# Reshaping an antibody's interface with a PemK/MazF toxin

The starting design was an antibody Fv, with heavy (HC) and light (LC) chains set against a type II toxin-antitoxin system PemK/MazF family toxin from Bacillota. All structures and binding effects here were computed, not measured. Numbering is sequential along each chain.

Target: MNHTEYNKVVKIGEEVWICDYRFNDIDNQPIRHVKPTKVMVVSNEELPSNKTVYYSEFHFRPFGKNGKPLAQVIAPYDNTGYRSLTGTSLNIFYDEKECVKHYKKQCKTIIIDFESAKESKMKYYDKKIAEIQNEMESLKGVLN

Starting design: VH: QITLKESGPTLVKPTQTLTLTCTVSGFDLDDYLFHWIRQPPGKALEWLGVIIGDDIELYNAAFMSRLTITKDNSKNQVVLTMNNMDPVDTATYYCARTSFVIRYFSYWGQGTLVTVSS VL: DIQMTQSPSSLSASVGDRVTITCKASQDIKKNFAWYQQKPGKAPKLLIYDTYFEFTGVPDRFSGSGYGTDFTFTISSLQPEDIATYFCQQNRYGRSTFGQGTKLEIK

The antibody lay along a target helix, from HC D28 beside K105 to LC E54 and D60 beside K123 and K127. CDR-H3 bridged that helix and the target strand carrying R22, while CDR-H2 touched the target loop around L85.

## HC I52Y+D54T

With HC I52Y+D54T in CDR-H2, predicted binding was unchanged. The larger tyrosine met target R22 instead of T86, and HC position 54 stayed peripheral. The starting design was kept.

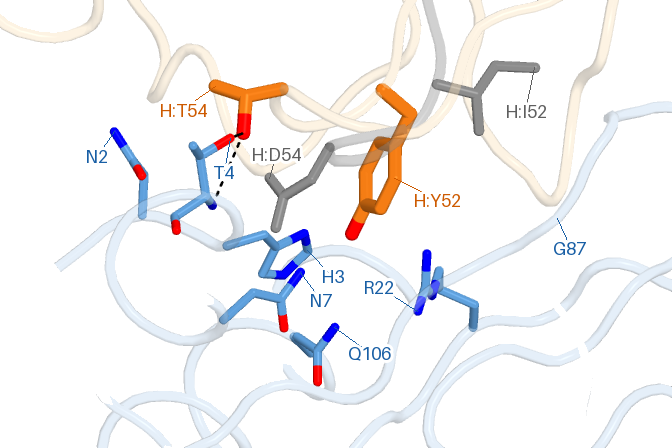
HC I52Y+D54T near target N2, T4 and R22, with old side chains gray, new ones orange and target residues blue. In every panel, a dashed line is a polar contact in that particular model; some don't hold up in repeat predictions, and the text doesn't count them.

## LC Y52V+F55Y

The CDR-L2 swaps LC Y52V+F55Y were expected to leave affinity about the same and were dropped. Valine still reached target Y124, while LC Y55, like the phenylalanine before it, only grazed target S116 and S120.

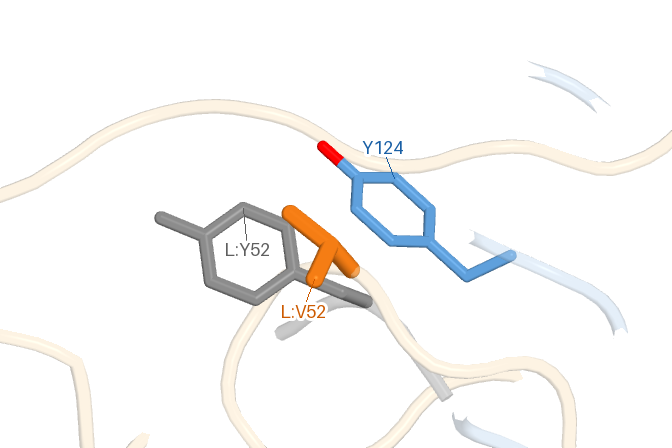
LC Y52V beside target Y124.

## HC D31L

HC D31L, in CDR-H1, was predicted to stabilize the complex. Aspartate had only skimmed the helix, whereas leucine settled against target K105, Q106 and T109, although HC D28 lost its packing against K105. These polar residues also expose carbon atoms, which probably suited a nonpolar partner. This became the best design so far.

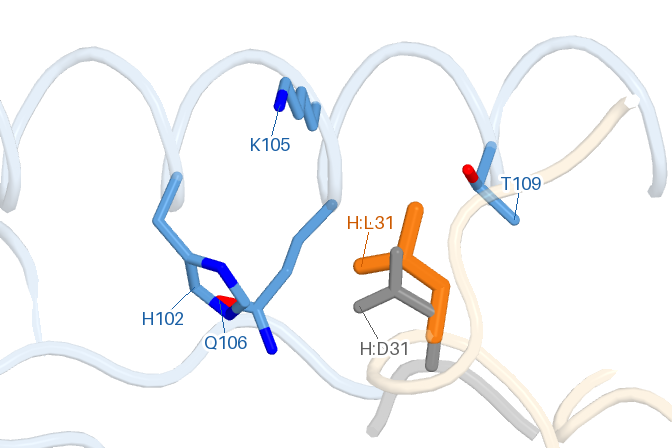
HC D31L facing target H102, K105, Q106 and T109.

## LC Y52H+F53Y+Y93N

Adding LC Y52H+F53Y+Y93N left predicted binding level. Both new CDR-L2 rings preserved the contacts around target Y124, and the CDR-L3 asparagine gave up only a faint touch on target S84. None was carried forward.

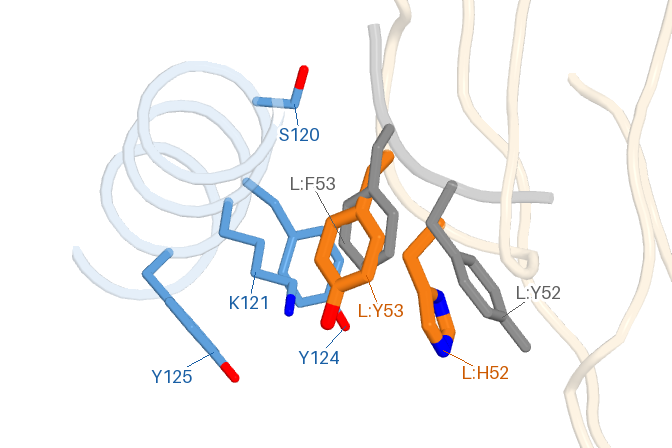
LC Y52H+F53Y near target S120, K121 and Y124.

## HC I102L + LC Y52V+Y93W

No clear affinity change was expected from HC I102L + LC Y52V+Y93W, which was set aside. The bulky tryptophan reached target I26 and R83, but LC R92 lost its salt bridge to target D27, possibly cancelling the gain. The leucine made little contact, and the valine retained target Y124.

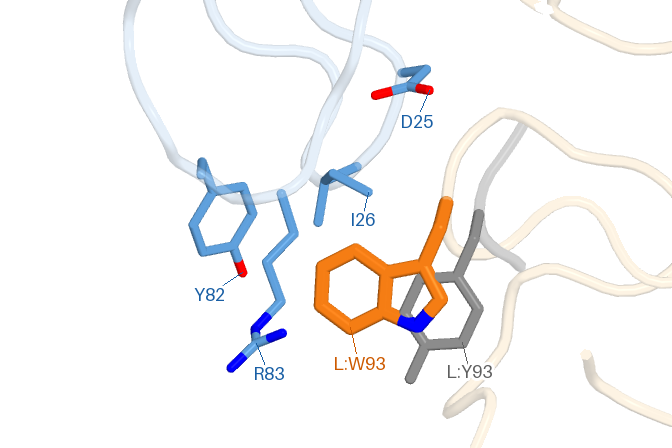
LC Y93W among target D25, I26, Y82 and R83.

## HC D55G

HC D55G had little effect on predicted stability. Glycine removed a hydrogen bond to target S89, but neighbouring HC D54 came to rest against that serine, perhaps compensating. The aspartate stayed.

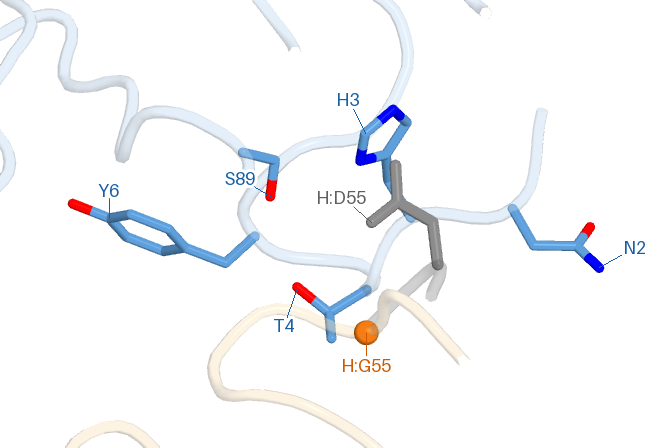
HC D55G near target H3, T4 and S89.

## HC I52S+E57V + LC Y93N

Predicted binding was unchanged with HC I52S+E57V + LC Y93N, so these swaps were left behind. The serine and asparagine had no lasting target contact, and the valine only brushed target R83. The original residues had been loosely engaged at most, so there was probably little to lose.

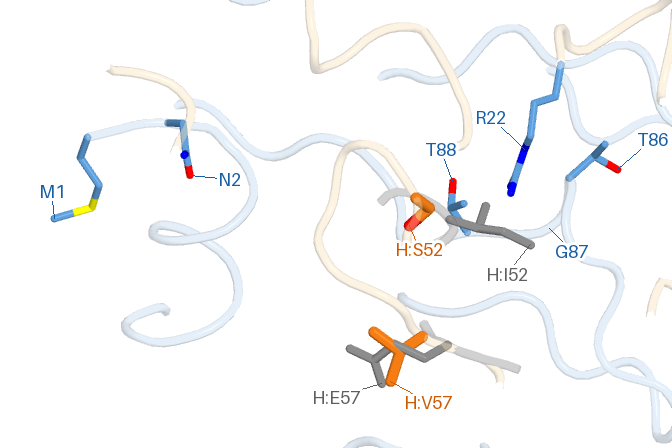
HC I52S+E57V near target M1, R22, T86 and G87.

## HC I52P+R103Y + LC E54L

HC I52P+R103Y + LC E54L was predicted to neither stabilize nor destabilize the complex, and was not kept. Proline made no stable contact, and HC position 103 traded target I26 for D25 and L85. LC L54 kept a backbone hydrogen bond to target S120 but lost the salt bridges to K123 and K127. The tyrosine's packing may have offset that loss.

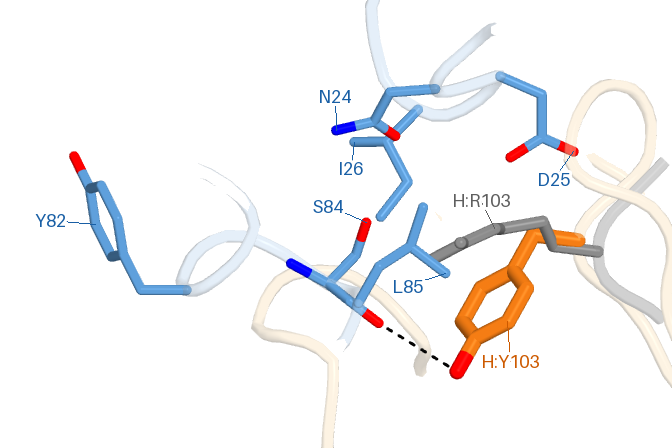
HC R103Y beside target D25, I26 and L85.

## HC F100E + LC F53Y+Y93D

Expected affinity held steady with HC F100E + LC F53Y+Y93D. Where phenylalanine had leaned on target R22, glutamate added a salt bridge to it and a hydrogen bond to the F23 backbone. The cost of pulling a charge out of water may have absorbed the benefit. LC Y53 lost its packing against target S120, and LC D93 remained marginal. The best design so far still carried only HC D31L.

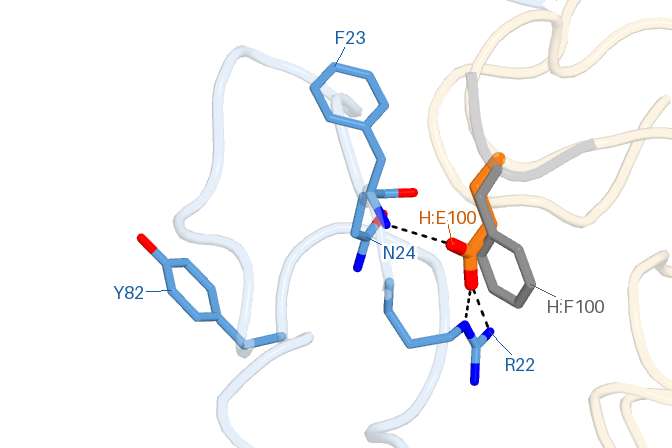
HC F100E beside target R22, F23 and N24.

## HC I52Y + LC F53Y

HC I52Y + LC F53Y was expected to enhance affinity. HC Y52 rested against target R22, which isoleucine had scarcely reached, and aromatic rings generally suit arginine's flat, charged end. Nearby, HC D55 gained a hydrogen bond to the target S89 backbone and HC I56 met target L85. LC Y53 kept phenylalanine's partners, target S120, K121 and Y124.

Each swap had already appeared in a neutral combination, so neither could take sole credit. Both joined HC D31L in the best design so far.

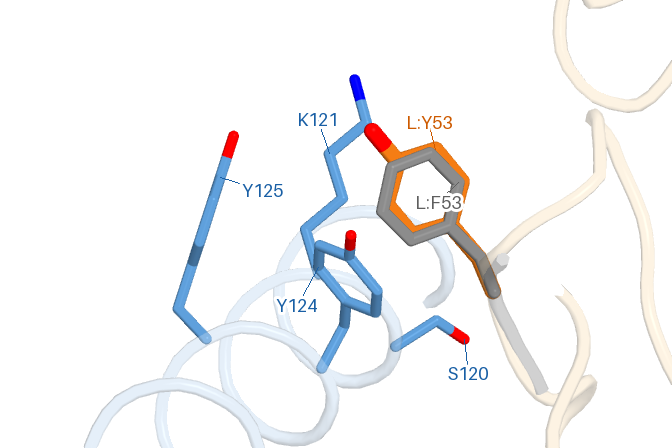
LC F53Y against target S120, K121 and Y124.

## HC I56Y + LC E54Q

With HC I56Y + LC E54Q, predicted binding was reduced. Tyrosine lost isoleucine's fit against target L85 and T88, and HC D55 let go of target S89. Glutamine replaced the salt bridges to target K123 and K127 with a hydrogen bond to K123. Losing that charge had been tolerated in the LC E54L combination, so the disturbed CDR-H2 may have mattered more. Both swaps were discarded.

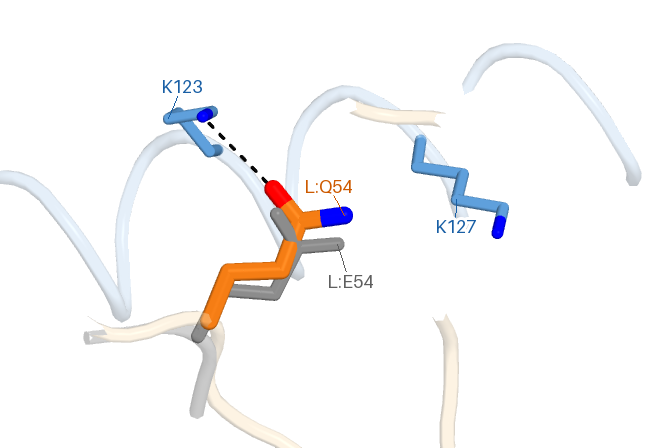
LC E54Q near target K123 and K127.

## LC Y53I+R92K

LC Y53I+R92K was predicted to destabilize the complex severely and was rejected. Isoleucine held target S120 and K121 but lost Y124, plausibly a favourable ring-to-ring contact. Lysine kept arginine's charge but not its salt bridge to target D27. LC E54 and D60 also lost packing against target K123, suggesting a broader loosening.

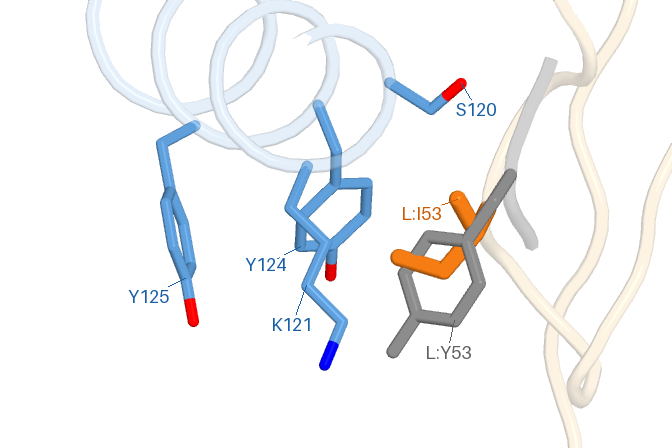
LC Y53I near target S120, K121 and Y124.

## HC L31I+Y32T+I102N

HC L31I+Y32T+I102N was expected to reduce affinity. Isoleucine preserved the contacts with target K105 and Q106, but threonine lost T109 and asparagine lost D113. The antibody shifted, and CDR-H3 lost packing against target R22 and F23. The two small polar replacements may have removed supports on the helix. The design was dropped.

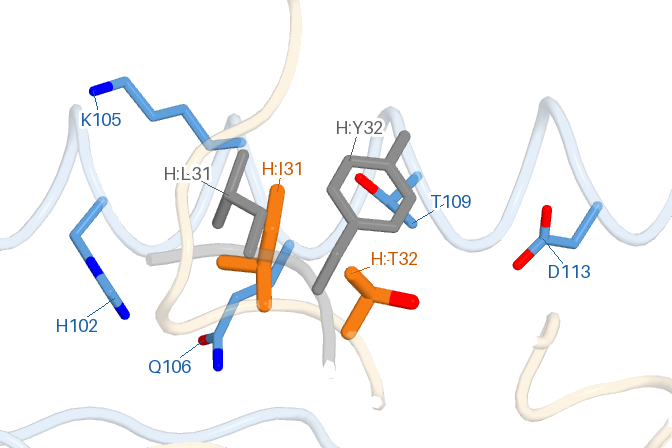
HC L31I+Y32T along target K105, Q106, T109 and D113.

## HC D54M+I56S + LC R92D

Predicted binding improved with HC D54M+I56S + LC R92D, making this the best design so far. Methionine's long, nonpolar side chain reached target Y6, where aspartate had only grazed T4 and N7. Serine kept target T88 while releasing L85, and HC D55 and E57 gained contacts at the target's N-terminus. That added surface probably helped, though no swap was tested alone.

LC D92 lost the salt bridge to target D27. The bridge therefore looked dispensable, pointing to LC Y53I as the likelier cause of the earlier severe drop.

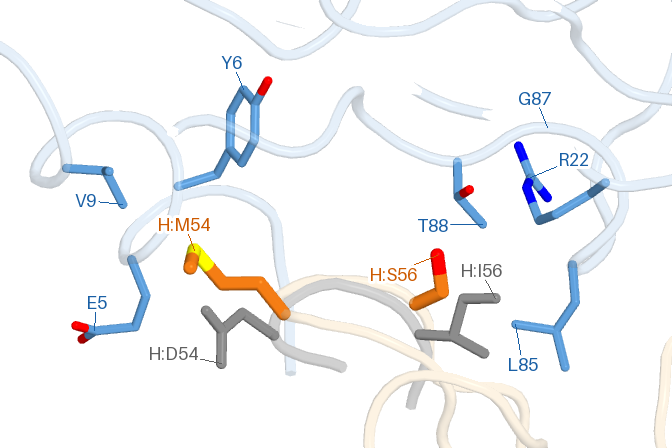
HC D54M+I56S near target Y6, L85 and T88.

## HC S56E

HC S56E left expected affinity essentially unchanged. Glutamate retained target T88 and added a salt bridge to R22 and hydrogen bonds to T86 and the S89 backbone. The contacts did not explain the flat result, and serine stayed.

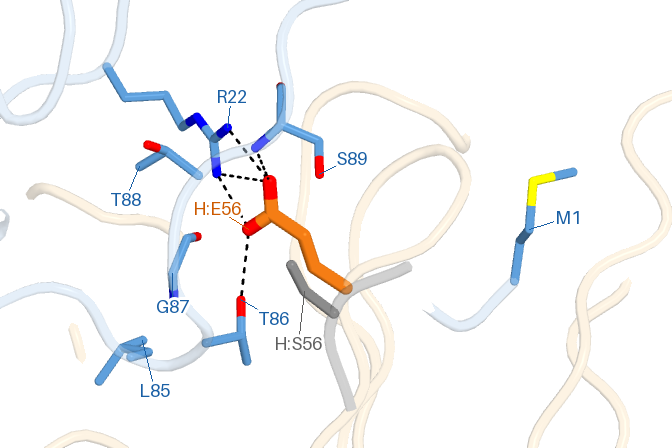
HC S56E among target R22, T86, T88 and S89.

## The final design: HC D31L+I52Y+D54M+I56S + LC F53Y+R92D

The overall best design had far better predicted binding than the start, with moderate confidence in its modelled interface.

Final design: VH: QITLKESGPTLVKPTQTLTLTCTVSGFDLDLYLFHWIRQPPGKALEWLGVIYGMDSELYNAAFMSRLTITKDNSKNQVVLTMNNMDPVDTATYYCARTSFVIRYFSYWGQGTLVTVSS VL: DIQMTQSPSSLSASVGDRVTITCKASQDIKKNFAWYQQKPGKAPKLLIYDTYYEFTGVPDRFSGSGYGTDFTFTISSLQPEDIATYFCQQNDYGRSTFGQGTKLEIK

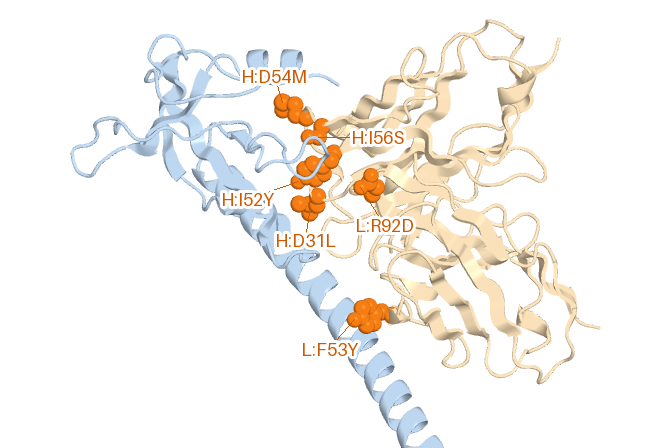
The final complex, with the target pale blue, the antibody pale orange and changed side chains as orange spheres.

## What this target wants

The predictions favored nonpolar and aromatic cover along the target helix. The clearest case was leucine at HC 31, against target K105 and Q106. Combined swaps also supported tyrosine at HC 32 on target T109, a hydrophobic residue at HC 102 near target D113, and a ring at LC 53 against target Y124. HC V101, never varied, lay against target D113 and F114, while acidic LC E54 and D60 met the target lysines farther along.

In CDR-H2, the favored combination placed HC Y52 on target R22, HC M54 on target Y6, and serine or glutamate at HC 56 beside target T88.

The predictions argued against combinations that removed the rings at LC 53 or HC 32, or put a bulky ring at HC 56. Extra salt bridges to target R22 brought no clear predicted gain, so close packing looked more promising than added charge.